# Swapping side chains on a minibinder for a hydrolase

The target is a hydrolase: MTDPQTLTRSVSNSTSQPVTDPDALPAVEVLARTLYGEARGEELRGIEAVASVILNRVAYAKRRGRYWWGNDVKSVCLKPAQFSCWNANDPNRKKLLALSPRDPAYRLCKRIAKRAVAGELPDQTDGATHYHTHAVDPFWARGHVPVAEIGNHLFYKNIG

The starting minibinder: MKLFEEELKKLSKKFKSEEIKEFMEKDARFEFKQYNPKNEREARRFIRKYLKEIFEDEKEEEQ

Predicted complex (target, then binder):
Amino acid sequence: MTDPQTLTRSVSNSTSQPVTDPDALPAVEVLARTLYGEARGEELRGIEAVASVILNRVAYAKRRGRYWWGNDVKSVCLKPAQFSCWNANDPNRKKLLALSPRDPAYRLCKRIAKRAVAGELPDQTDGATHYHTHAVDPFWARGHVPVAEIGNHLFYKNIG
Amino acid sequence: MKLFEEELKKLSKKFKSEEIKEFMEKDARFEFKQYNPKNEREARRFIRKYLKEIFEDEKEEEQ
């Protein structure tokens, strides 16, 4: 039984309501919000570098036949415990779901995400799959030399 | 810097609303600042590669 009401625009057309399920978003939107949560305070090159890490993780799955991080942009971004901004209890999750389309930092992240998904984002990280800020000393980085330092992040490849 | 502002004003004239013009100019200036060109060659690259895209995205949403 088809409900005609679903085809009619309503007076309460608040379709700009905050997103409740990130899995329902297009890949560009998920990536843009991930970049906002991870890198919105960086200069453009720093935001691009984080996007490249996500793309390199996708490429790893295709090259190696392994799906450690996921095998597409959305699955890599939304992989549990990979980007804390998406954790159910993280206070940034609500912020990411309620981002205004007029927020300049979000708009910049969205333009970068569009280039990344289109395959038009040059990789400044030399294939990095891991990064951390200077403020932390993660165990997986010990004994490794970063392949790049961009903005406030150190980037690494060949981890694991 | 002067070249970026000239091209920005040219592109923003295509919008009917002063509110939208002001928003688009703010948005483009934010991205230009985050691009952080160090010389005129880098500023020209930003204008050529990114500036028109910014205005095309908002025009699509406006419609």

Every structure here is computed, and each verdict on binding comes from a prediction about the interface, not from a measurement.

## The end of helix 3

What does aspartate in place of the binder's Glu61 do?

Prediction: expected binding is about the same, so the starting design remains the reference, the design each variant must beat. Glu61 forms a salt bridge with the target's Arg107. The shorter aspartate has no lasting contact and the pose shifts, which suggests this bridge is dispensable here.

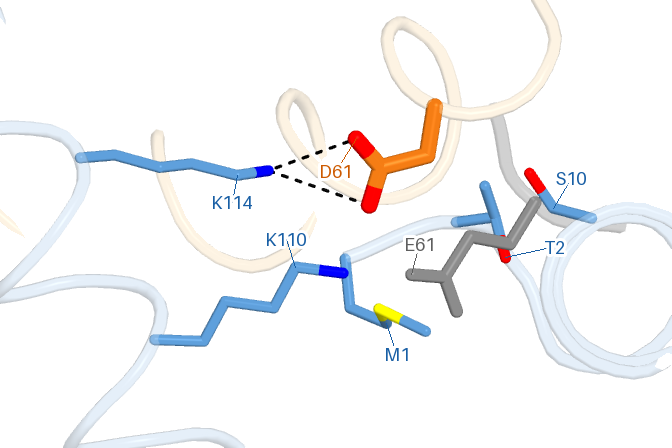
Aspartate in place of Glu61 near the target's Lys110 and Lys114, with the old side chain gray, the new one orange and target residues blue. Throughout, dashed lines are the polar contacts of just the one model drawn; only those that persist from model to model count as bonds in the text.

## Across helices 2 and 3

How does the binder fare with tryptophan in place of Tyr35, glutamine in place of Tyr50 and phenylalanine in place of Glu53?

Prediction: the swaps destabilize the complex. In the reference, Tyr35 rests against the target's Leu44, while Tyr50 lies along its Arg115 and Glu53 pairs with that arginine's charge. The variant cannot be placed reliably, so its contacts are unknown.

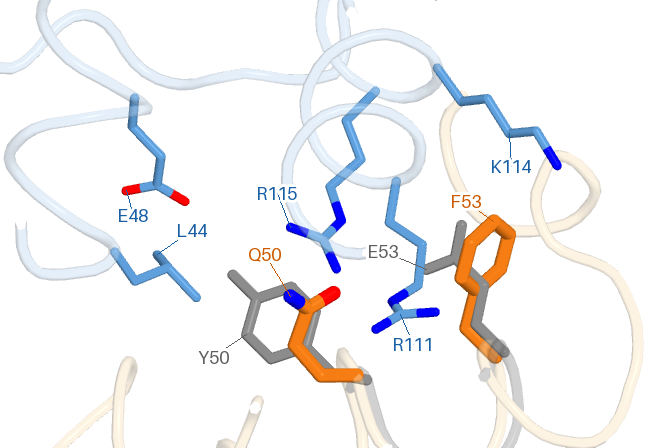
Glutamine in place of Tyr50 and phenylalanine in place of Glu53, overlaid on the reference pose near the target's Arg115.

What about leucine in place of Asp27, methionine in place of Phe30 and tyrosine in place of Asp57?

Prediction: a weaker binder, with no dependable pose. The swaps remove Asp27's salt bridges to the target's Arg107 and Arg111, and Asp57's to its Lys114. They also take away the ring covering the target's Pro104, Ala105 and Leu108. Losing acids opposite so basic a surface may hurt, but no single swap can be blamed.

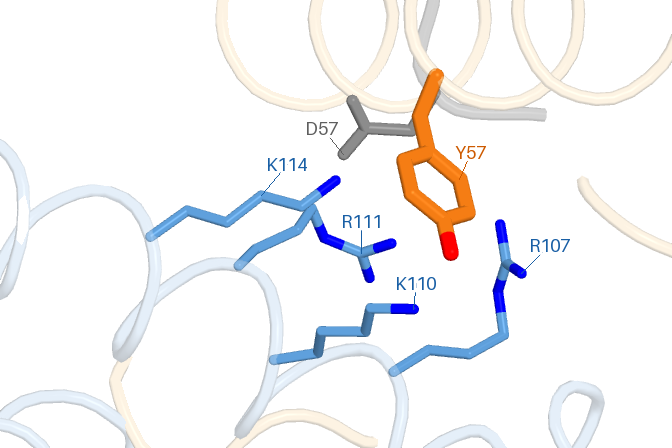
Tyrosine in place of Asp57, overlaid on the reference pose beside the target's Arg111 and Lys114.

Is leucine in place of both Phe23 and Ile54 an improvement?

Prediction: the pair destabilizes the complex and leaves its arrangement uncertain. Phe23 lies against the target's Arg102 and Arg107, and Ile54 against its Arg111. Leucine keeps both sites hydrophobic, so shape may matter at one or both.

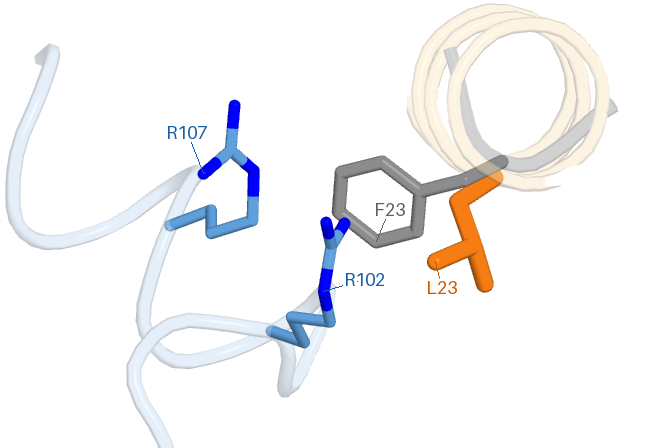
Leucine in place of Phe23, overlaid on the reference pose with the target's Arg102 and Arg107.

What happens with tryptophan in place of Asp27 and valine in place of Tyr35?

Prediction: this variant is expected to be a weaker binder, and no trustworthy pose emerges. Tryptophan cannot supply aspartate's salt bridges to the target's Arg107 and Arg111, and valine has less reach toward its Leu44 than tyrosine. Either could be responsible.

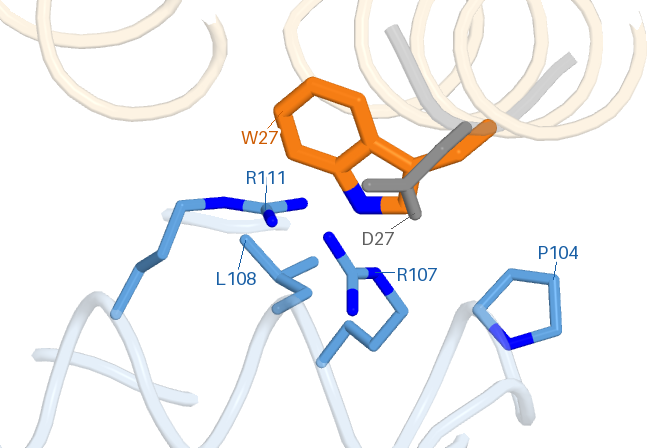
Tryptophan in place of Asp27, overlaid on the reference pose near the target's Arg107 and Arg111.

## Along helix 2

What comes of isoleucine in place of Leu3 and methionine in place of Gln34?

Prediction: together they stabilize the complex, and this variant becomes the reference. Position 3, in helix 1, has no regular target contact before or after. Met34 gives up glutamine's hydrogen bond to the backbone of the target's Glu42, but keeps the backbone bond to its Leu44 and the contact with its Leu108. A nonpolar chain may suit those leucines, though neither swap is tested alone. As the pose shifts, the binder's Tyr50 gains a hydrogen bond to the target's Glu48, and the binder's Glu31 loses its bridge to Arg115.

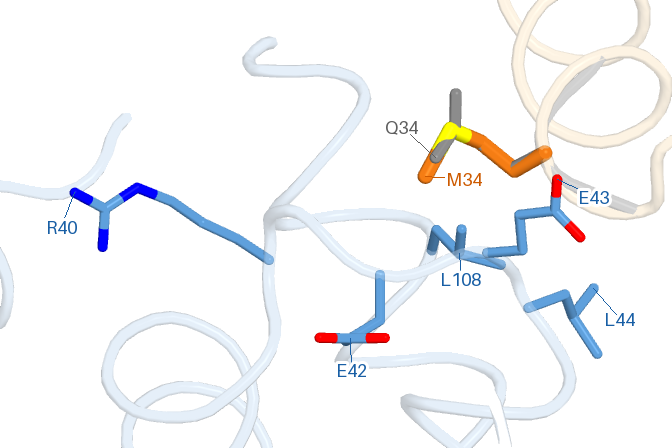
Methionine in place of Gln34, among the target's Glu42, Leu44 and Leu108.

Does serine in place of the binder's Glu19 matter?

Prediction: it makes for a weaker binder. Glu19 has no persistent contact in the reference, and Ser19 only grazes the target's Leu44, in a different pose. These contacts do not explain the loss.

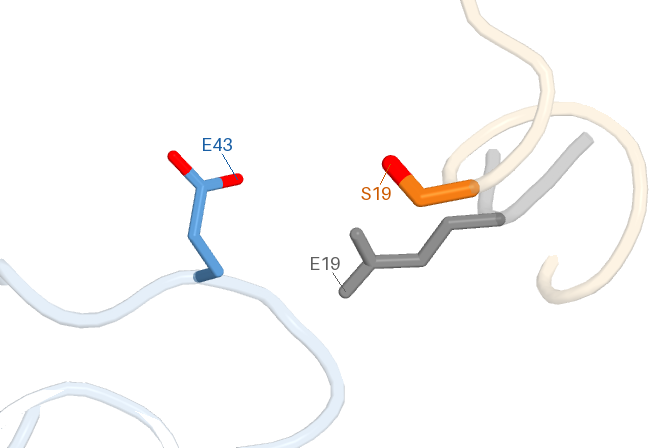
Serine in place of Glu19, with the target's Glu43.

And threonine in place of the binder's Glu31?

Prediction: a stronger binder, which takes over as the reference. Glu31 touches the target's Leu44 and Leu108 and forms a salt bridge with its Arg111, whereas Thr31 simply hydrogen-bonds to Arg111. A small, uncharged group may sit more easily beside the leucines. The pose shifts too: the binder's Lys49 gains a backbone hydrogen bond with the target's Arg115, and its Phe30 leaves Leu108.

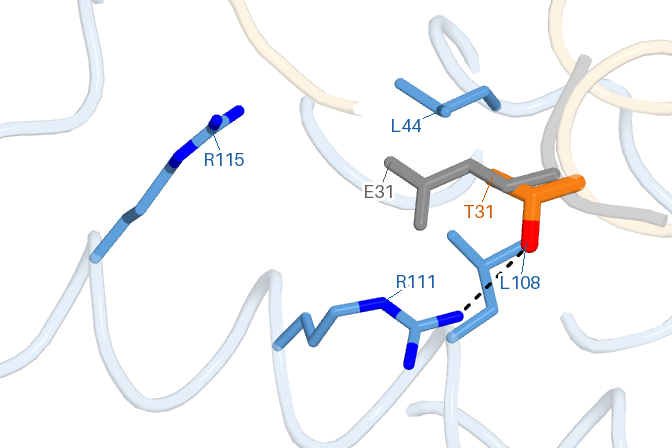
Threonine in place of Glu31, near the target's Leu44, Leu108 and Arg111.

## Helix 3 and the target's arginines

How do histidine in place of Tyr50 and glutamate in place of Asp57 compare with the reference?

Prediction: stability is essentially unchanged, and the reference stays. His50 still touches the target's Leu44, drops tyrosine's hydrogen bond to its Glu48, and hydrogen-bonds to its Arg115 instead of lying against it. Glu57 reaches the target's Arg111, where Asp57 now holds nothing consistently. The gains and losses may cancel.

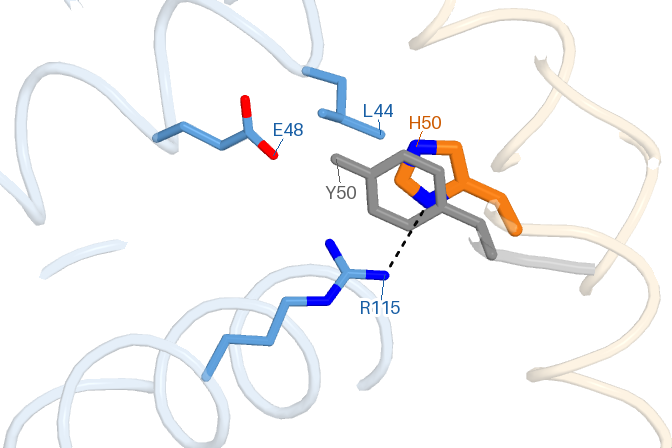
Histidine in place of Tyr50, with the target's Leu44, Glu48 and Arg115.

What does glutamate in place of Asp57 do alone?

Prediction: it neither stabilizes nor destabilizes the complex appreciably, so it is not kept. The longer acid makes a salt bridge with the target's Arg111. That may be offset elsewhere, as the binder's Thr31, Tyr35 and Lys49 lose their respective contacts with the target's Arg111, Leu44 and Arg115.

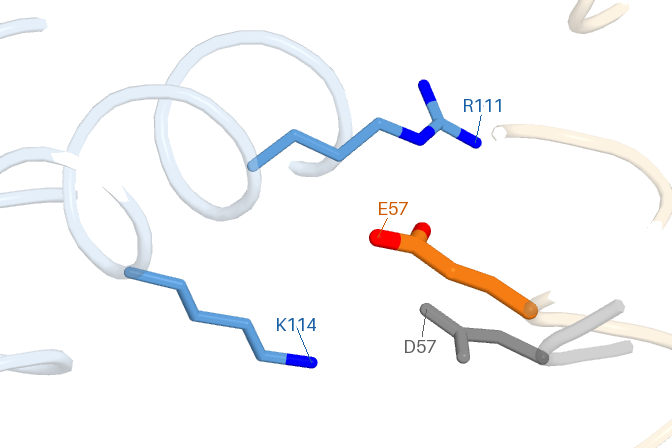
Glutamate in place of Asp57, beside the target's Arg111 and Lys114.

What follows from threonine in place of the binder's Ala43?

Prediction: the variant binds about as well as the reference, which stands. Neither side chain engages the target, which probably explains the indifference.

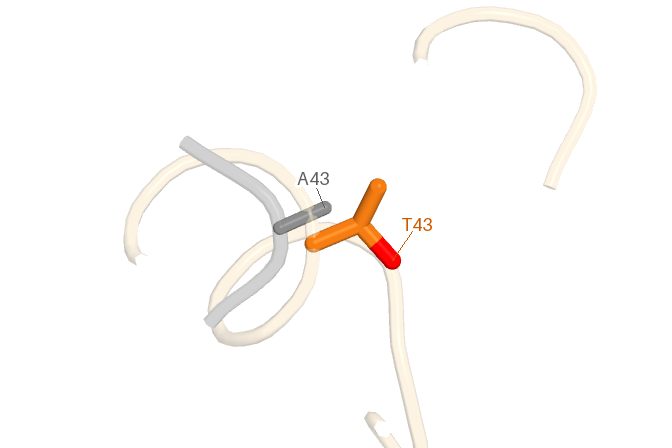
Threonine in place of Ala43, with no target residue near enough to draw.

How does valine in place of the binder's Glu58 turn out?

Prediction: it greatly stabilizes the complex, giving a new reference. Glu58 forms a salt bridge with the target's Arg107, which valine merely brushes, and the binder's Thr31 loses its hydrogen bond. However, the binder's Glu61 now pairs with Arg107, its Asp57 pairs with the target's Arg111, and its Glu53 settles against Arg111. Thinning a crowded row of acids may let the others find better positions.

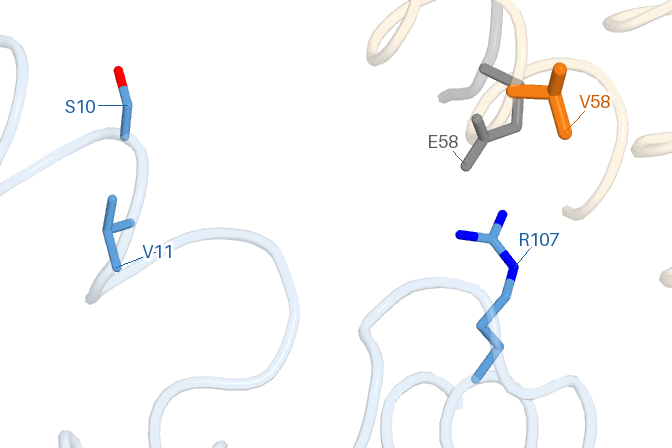
Valine in place of Glu58, near the target's Ser10, Val11 and Arg107.

What if the binder has histidine in place of both Phe23 and Tyr50, with glutamate in place of Asp57?

Prediction: it is expected to be a stronger binder, and all three swaps enter the reference. His23 keeps a ring against the target's Arg102 and Arg107, and His50 stays on its Leu44 while leaving its Arg115. Glu57 lies along the target's Arg111 and bridges to both Arg107 and Arg111, where aspartate reached only the latter. The binder's Glu19 also pairs with Arg102, and its Thr31 bonds to Arg111 again. The swaps at 50 and 57 were neutral earlier, so the gain could reflect His23, the new setting with Val58, or both.

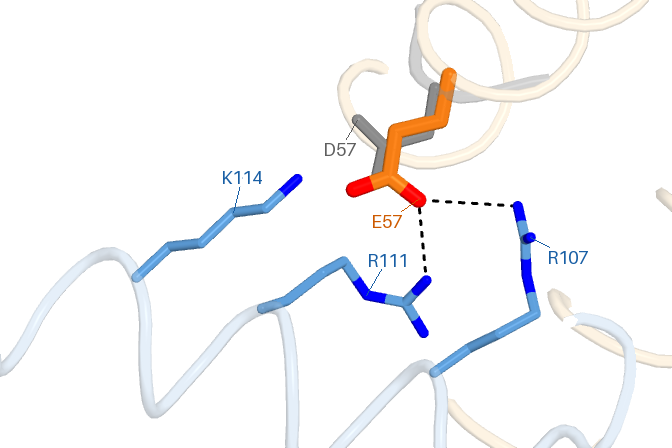
Glutamate in place of Asp57, with the target's Arg107, Arg111 and Lys114.

## Helix 2 and its neighbours

What is the effect of glycine in place of Lys26 and leucine in place of Phe30?

Prediction: the complex is sharply destabilized. Lys26 leans on the target's Pro104, which glycine hardly reaches. Leu30 retains phenylalanine's contacts with the target's Pro104 and Ala105, but the binder's Tyr35 slips off Leu44. Thinner cover over the proline and glycine's tendency to loosen helices are both plausible causes.

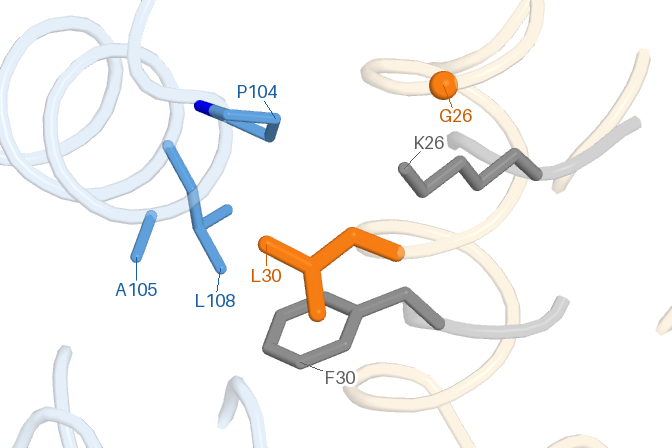
Glycine in place of Lys26 and leucine in place of Phe30, by the target's Pro104, Ala105 and Leu108.

How does the complex respond to glutamate in place of Asp27?

Prediction: the swap destabilizes it. Glu27 keeps the salt bridges to the target's Arg107 and Arg111, yet the binder's Tyr35 leaves Leu44 and its Glu57 no longer lies along Arg111. The extra length may nudge the binder out of its fit.

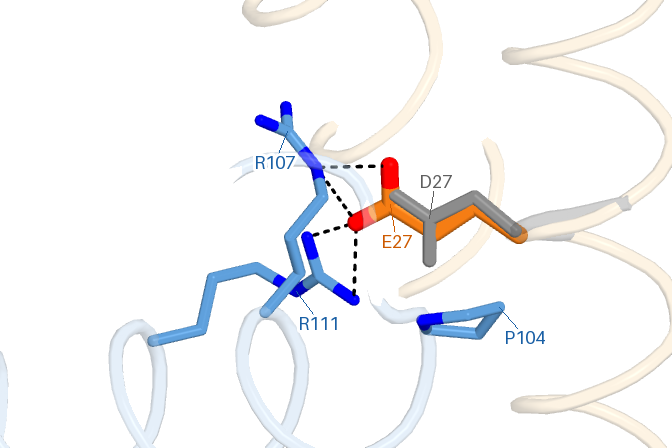
Glutamate in place of Asp27, with the target's Pro104, Arg107 and Arg111.

What about tyrosine in place of Glu19 and lysine in place of Glu57?

Prediction: a much weaker binder, whose position cannot be pinned down. Glu19's bridge to the target's Arg102 goes, as do Glu57's to its Arg107 and Arg111. Lysine would probably repel those arginines, though its share of the loss is unknown.

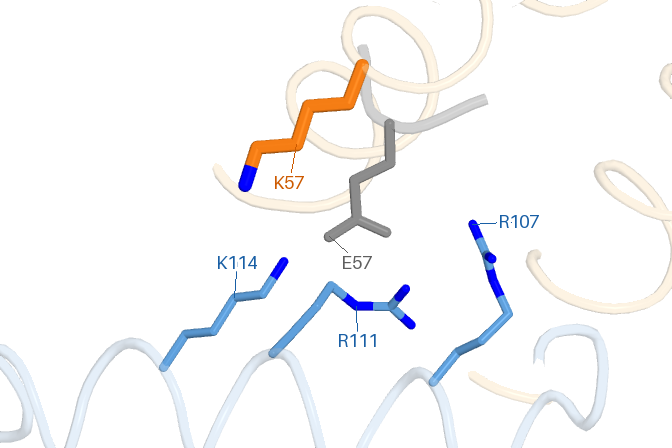
Lysine in place of Glu57, overlaid on the reference pose near the target's Arg107 and Arg111.

How do histidine in place of Tyr35, aspartate in place of Asn36 and phenylalanine in place of Glu53 play out?

Prediction: they strongly destabilize the complex, leaving no credible pose. In the reference, Tyr35 touches the target's Leu44, the loop residue Asn36 hydrogen-bonds to its Glu43, and Glu53 pairs with its Arg115. Aspartate could repel Glu43 and phenylalanine cannot form a salt bridge, but the effects are not separated.

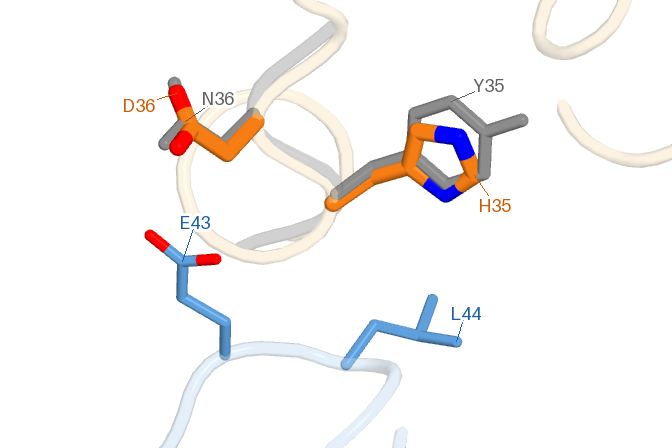
Histidine in place of Tyr35 and aspartate in place of Asn36, overlaid on the reference pose by the target's Glu43 and Leu44.

## The whole interface

The best design carries Ile3, His23, Thr31, Met34, His50, Glu57 and Val58. It has a confidently modelled interface and is expected to be a far stronger binder than the start.

Its sequence: MKIFEEELKKLSKKFKSEEIKEHMEKDARFTFKMYNPKNEREARRFIRKHLKEIFEEVKEEEQ

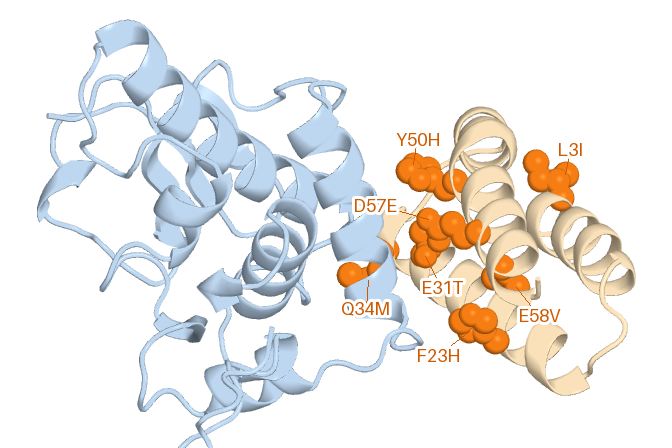
The final complex, with the target pale blue, the binder pale orange and side chains that differ from the start as orange spheres.

The predictions favor well-placed acids facing the target's Arg102, Arg107, Arg111 and Arg115, supplied by the binder's Glu19, Asp27, Glu53, Glu57 and Glu61. Placement appears to count for more than total charge: aspartate beats glutamate at 27, while threonine at 31 and valine at 58 each beat an acid that made a salt bridge.

The favored design also covers the target's nonpolar spots, with Lys26 and Phe30 over Pro104, Met34 against Leu108, and Tyr35 and His50 against Leu44. Its His23 ring meets the target's Arg102 and Arg107, its Ile54 meets Arg111, and its neutral Asn36 bonds to Glu43.

The predictions argue against lengthening Asp27 or trimming Glu19 to serine. On evidence from combined swaps only, they also disfavor hydrophobic residues at 27 or 53, lysine at 57, glycine at 26, an acid at 36, and replacing Phe30 or Tyr35.